# Mutations in a nanobody against a ThsB TIR-like protein

The target is the Thoeris protein ThsB TIR-like domain-containing protein from an unclassified Methanosphaera.

Target sequence: MTNETKNIYISYNHTDKYFKDKLNKIIGEKYKITSSPQEYSIKNNINRYFEQLENNSEDIVIVLIGTDTYKSKNVDWEIEYGLSHDSCIIGLCLPTNDDYRKKTVNPSKLPIKLVNNLYSGYASYFDWTDNIEDLEEYIDISYNQKMNKHAIMF

Starting nanobody, numbered sequentially along the chain: DVQLVESGGGLVQPGGSLRLSCAASGFTLSRYSNGWFRQAPGKEREFIGAIRREQDIKFYAVSEWGRFTISRDNSKNTLYLQMNSLRPEDTAVYYCAAKKSRGVFMSREYDYWGQGTLVTVSS

Modelled complex:
Amino acid sequence: MTNETKNIYISYNHTDKYFKDKLNKIIGEKYKITSSPQEYSIKNNINRYFEQLENNSEDIVIVLIGTDTYKSKNVDWEIEYGLSHDSCIIGLCLPTNDDYRKKTVNPSKLPIKLVNNLYSGYASYFDWTDNIEDLEEYIDISYNQKMNKHAIMF
Amino acid sequence: DVQLVESGGGLVQPGGSLRLSCAASGFTLSRYSNGWFRQAPGKEREFIGAIRREQDIKFYAVSEWGRFTISRDNSKNTLYLQMNSLRPEDTAVYYCAAKKSRGVFMSREYDYWGQGTLVTVSS
């Protein structure tokens, strides 16, 4: 096990901010957390946003999968930059998503780069949980799983 | 004893439906990830779908989305594959498999396999 604190970037669609804040409260004492800026902040200075993404050194990108996440351009960009930096990519399905209740994954409702990396085995996918021990386990397993794989950039 | 036994294969016409069963003995299916794979003659073994043991999330091959449904009856320790709208290209030997670890898509990572059941889709 590594002794270093992992850096986590929470990628989310603006309608899912409640869960971004909740996740930060659950795991924020164990990990160094950053996240997507608010949408209007991105629009106000898009060049600064991309500069920050390019210079980020996250170990893990957690993508919160709400109902409309697959339509979100900032999520697509954040996944793309995470993959280019060999970040571990984890999809975390929110209770507000129909897939959560159905216990199934509709690949047409996921960001495409997440889909491609799930099927190759690079990325991981879990349903939301409030349990910190479960979340830590998901993070550890996902990080170790990706170490033997190559990211798919398309 | 760990054993997986598939059944329910046979001849079916295009557009038809078929339900495959996979009875497990010697272990509890719900403590493992359970997958369905198939292998057509001359082709590599292909992922169809799985129930991953963590949270029991169902995953399907993108090409099969909407046509196939995986389910499990824990009281019977049996995994099922419901196949609808069958096509001649679905002709293959169908295998169930189980693994302790969490990756579900890659056949080489599965520890336990059944002997297979043949499905033929033909006019």

All the structures and effects we discuss come from computation, and none has been measured by experiment.

Step 1. We begin with F to L at position 59, in the binder's CDR2, where the ring rests against target V105 and Y125. Following this mutation, the nanobody is predicted to bind more weakly, so the parent sequence, our best so far, stays. The variant has no reliable pose, but leucine plausibly cannot reproduce the fit of the flat phenyl ring.

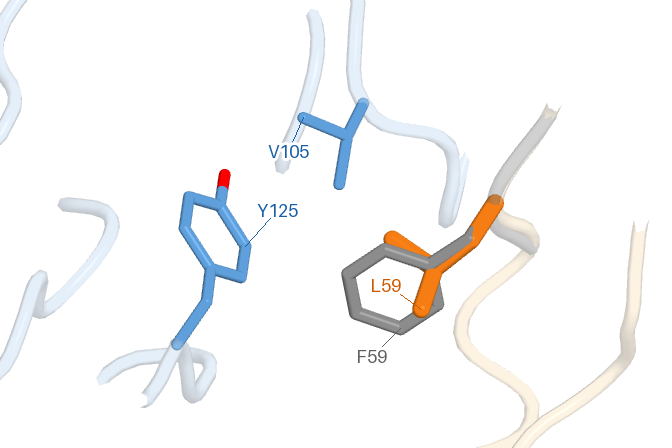
F to L at position 59, laid onto the parent's pose, with the old side chain gray, the new one orange and target V105 and Y125 blue. Here and below, any dashes link polar atoms that lie close in one sampled model; a bond that most other predictions lack is treated as absent in the text.

Step 2. In CDR3 we take G to A at position 103 and F to L at position 105. Binder G103 has no steady contact, while binder F105 lies against target L118 and Y119. Together these mutations disfavor predicted binding, and neither is kept. The new contacts are uncertain, and we cannot separate the lost ring from the lost flexibility of glycine.

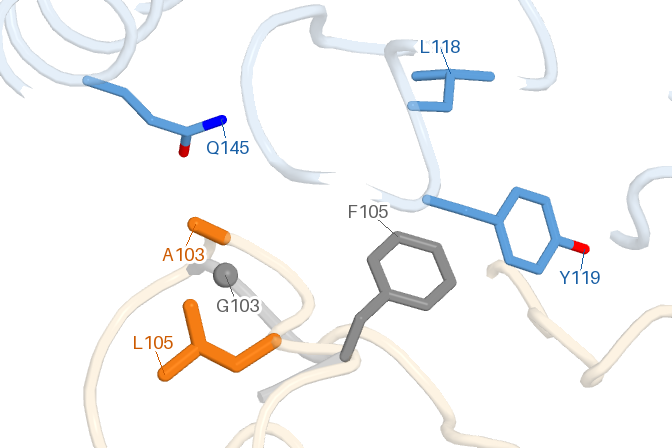
G to A at position 103 and F to L at position 105, laid onto the parent's pose, with target L118, Y119 and Q145.

Step 3. Next is D to K at position 56, a CDR2 residue that only grazes target K103. The computed effect is unfavorable, and the parent stays. No dependable pose emerges, and so faint a contact explains little, though a positive charge near the target's lysine may be unwelcome.

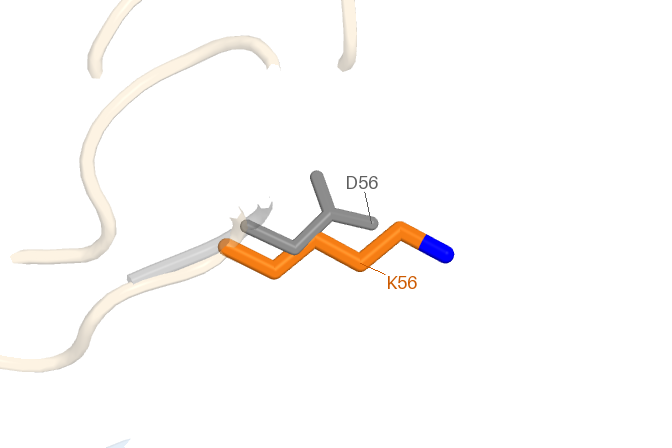
D to K at position 56, with no target residue close enough to draw.

Step 4. Now we combine D to T at position 56 with I to D at position 57. The aspartate brushes target K103, and the isoleucine sits on target Y125, F126 and D127. Modeling suggests that the binder loses affinity, so both are dropped. The variant cannot be placed with confidence. Burying a charge against aromatic residues is a likely cost, but position 56 may contribute too.

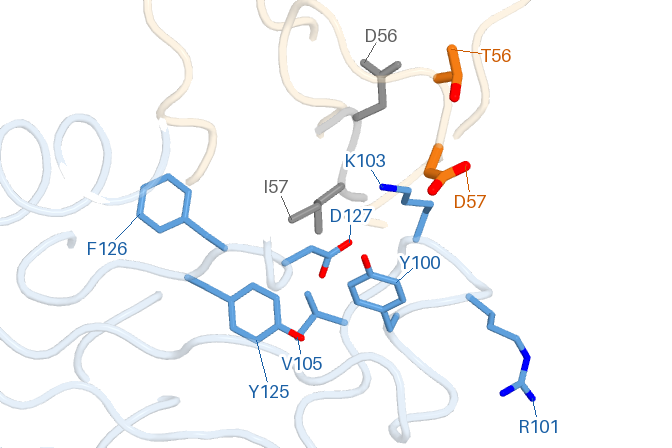
D to T at position 56 and I to D at position 57, laid onto the parent's pose, with target K103, Y125, F126 and D127.

Step 5. Consider I to V at position 57 alone, which trims one carbon from the side chain touching target Y125, F126 and D127. Set against the parent sequence, this variant is a weaker predicted binder, and isoleucine stays. Its contacts are unresolved, but since valine is also hydrophobic and branched, the site seems sensitive to exact fit.

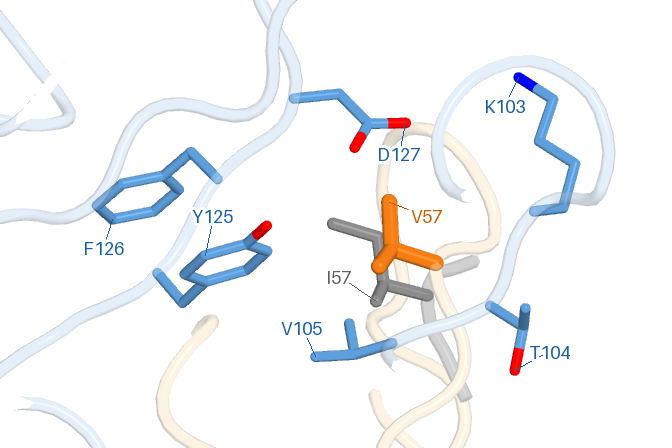
I to V at position 57, with target T104, Y125, F126 and D127.

Step 6. Here I to K at position 57 comes with F to M at position 105. The isoleucine meets target Y125 through D127, and the phenylalanine meets target L118 and Y119. The variant is expected to bind worse, and we set it aside. With no trustworthy pose, we can only suspect the charge in a packing position, the swap of a rigid ring for a flexible chain, or both.

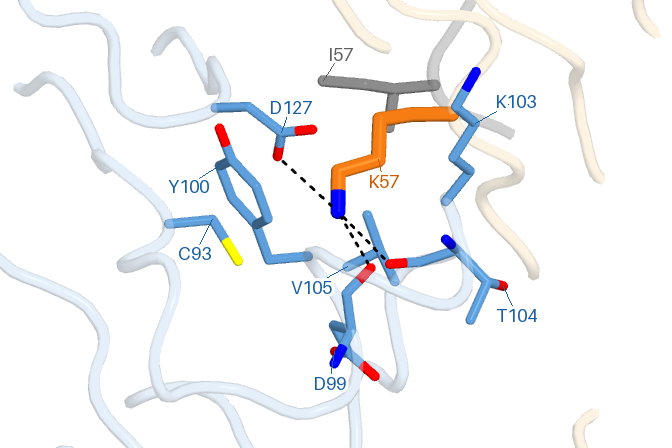
I to K at position 57, with target D99, Y100, K103 and D127.

Step 7. With F to W at position 59, we enlarge the ring that contacts target V105 and Y125. Following this mutation, modeled binding is weaker, and the parent is unchanged. The pose is uncertain, but both a smaller aliphatic group and a larger aromatic one fall short, suggesting a preference for phenylalanine's size and shape.

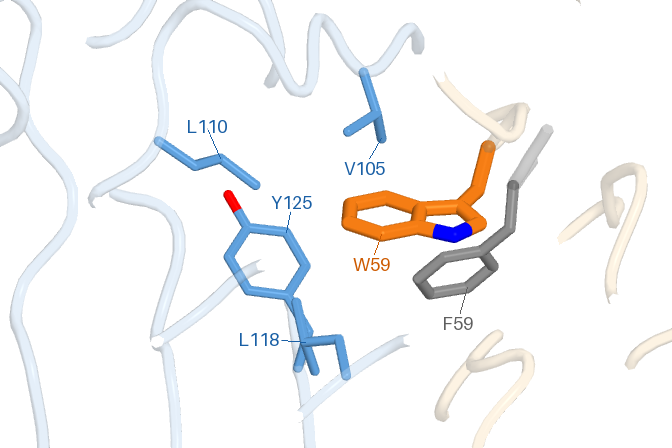
F to W at position 59, with target V105, L110, L118 and Y125.

Step 8. Two rings change together, F to I at position 59 and F to Y at position 105. The first touches target V105 and Y125, the second target L118 and Y119. The pair disfavors binding in the model and is not carried forward. No clear pose results. Losing the ring at 59 could suffice, as in step 1, so the added hydroxyl at 105 cannot be judged.

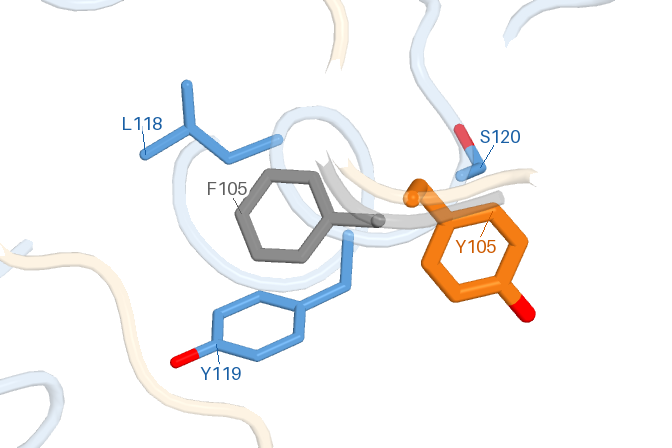
F to Y at position 105, laid onto the parent's pose, with target L118, Y119 and S120.

Step 9. We turn to I to Y at position 57 and F to I at position 105, replacing the residues on the target's Y125 to D127 strand and on its helical L118 and Y119, respectively. The predicted effect is unfavorable, so the parent stays. We have no reliable contacts to inspect. Tyrosine may crowd the strand, or isoleucine may cover the helix poorly.

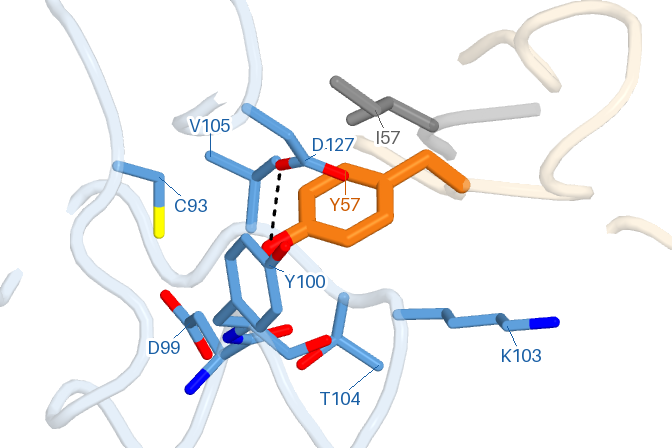
I to Y at position 57, with target D99, Y100, K103 and D127.

Step 10. Next is E to I at position 54, in CDR2, where the glutamate lies near another negative charge, target E137. Modeling suggests that the binder gains a great deal of affinity, and this becomes the parent sequence. I54 settles against target F126 and Y138, while binder Q55 gains contact with target F126 and binder I57 with target T104. The likely benefit is twofold: a repulsion disappears, and a hydrophobic side chain covers aromatic surface.

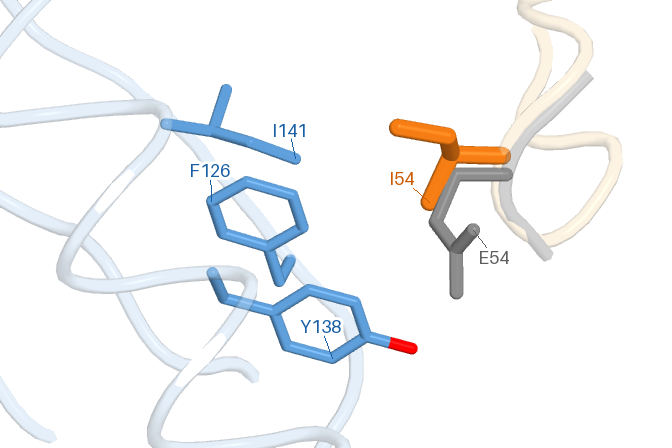
E to I at position 54, with target F126, Y138 and I141.

Step 11. Now take R to S at position 52, in CDR2, and E to R at position 109, in CDR3. Binder R52 hydrogen-bonds to the backbone of target Y125 and leans on target F126, and binder E109 forms a salt bridge with target K149. Set against the parent sequence, the variant is a far weaker predicted binder, and we discard it. S52 makes no steady contact, and R109 brings a like charge near target K149. Binder F105 also leaves target L118 and Y119, which binder M106 now touches, and binder V62 loses target Y119. Either lost polar interaction could underlie the drop.

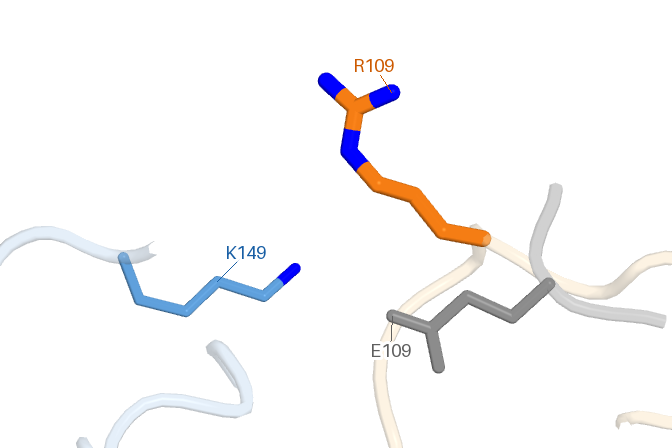
E to R at position 109, with target K149.

Step 12. In CDR3 we pair G to I at position 103 with M to L at position 106. The glycine now just reaches target Q145, and the methionine skims target Y119. The variant is expected to bind better, and both mutations join the parent. I103 rests on target Q145, whereas L106 only brushes target Y119, S120 and K149. The added packing may help, but neither mutation is tested alone.

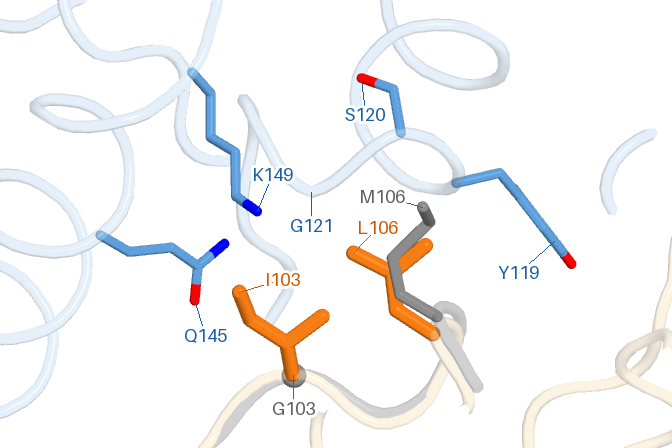
G to I at position 103 and M to L at position 106, with target Y119, S120, G121, Q145 and K149.

Step 13. Consider R to N at position 102, where the CDR3 arginine currently lies against target I141. Following this mutation, the nanobody is predicted to bind more strongly, and we carry it forward. N102 keeps that contact and adds a hydrogen bond to target Q145. The bond need not be the cause, since a compact, uncharged residue may simply fit beside this helix better than a long, charged one.

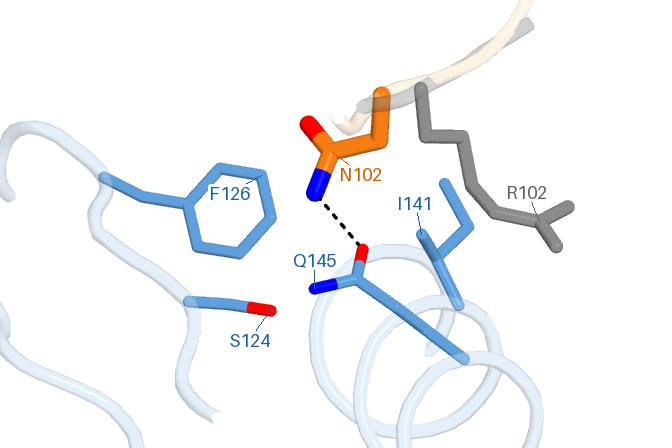
R to N at position 102, with target S124, F126, I141 and Q145.

Step 14. Also in CDR3, K to G at position 99 comes with R to E at position 108. Binder K99 has no steady target contact, and binder R108 sits near the similarly charged target K149. These mutations favor predicted binding, and both enter the parent. Neither new residue holds a contact, but binder N102 gains a hydrogen bond to target S124 and packing against target F126. Relief of repulsion, a loop freed to adjust by glycine, or both could be responsible.

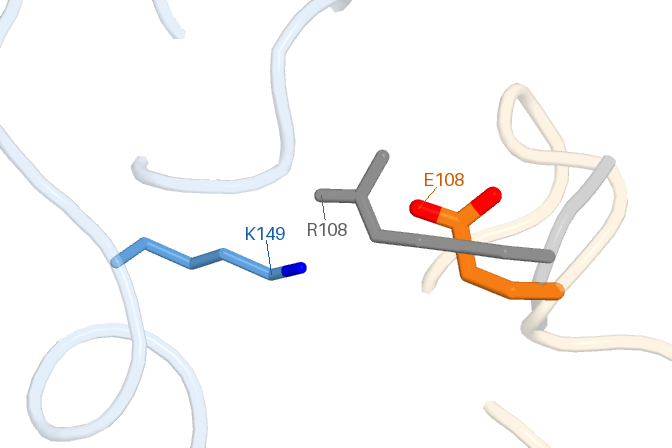
R to E at position 108, with target K149.

Step 15. We take N to P at position 102, where asparagine hydrogen-bonds to target S124 and Q145 and touches target F126 and I141. The computed effect is about neutral, so the parent stays. P102 keeps only the contact with target I141. This suggests that the hydrogen bonds are dispensable, and that the earlier gain owes more to removing arginine.

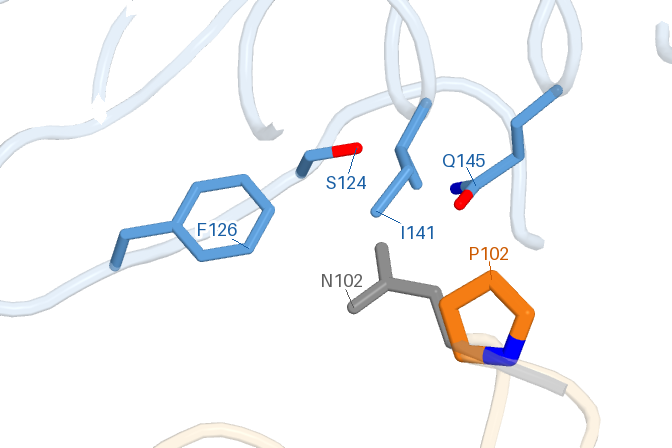
N to P at position 102, with target S124, F126, I141 and Q145.

The best design is the one from step 14, predicted to bind far better than the start. It carries I54, G99, N102, I103, L106 and E108.

Its sequence: DVQLVESGGGLVQPGGSLRLSCAASGFTLSRYSNGWFRQAPGKEREFIGAIRRIQDIKFYAVSEWGRFTISRDNSKNTLYLQMNSLRPEDTAVYYCAAGKSNIVFLSEEYDYWGQGTLVTVSS

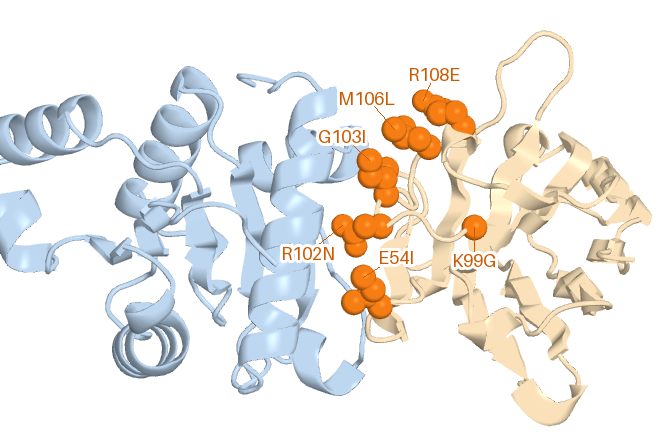
The whole final complex, with the target pale blue, the binder pale orange and the side chains that differ from the start as orange spheres.

So what does this target want? The predictions favor a closely fitted CDR2 along the target's Y125 to D127 strand. That means isoleucine at binder position 57, phenylalanine at 59, and a hydrophobic residue such as isoleucine at 54, facing target F126 and Y138. Binder R52, Q55 and K58 supply hydrogen bonds to the target's backbone, while framework F47, V62 and W65 add packing that no step tests.

In CDR3, the predictions favor a compact, uncharged residue at 102. They also support I103 against target Q145, F105 against target L118 and Y119, and E109 paired with target K149, although these positions, like 52, change only in combination. They argue against resizing 57 or 59, against lysine at 56, and against placing a negative charge near target E137 or, less certainly, a positive one near target K149.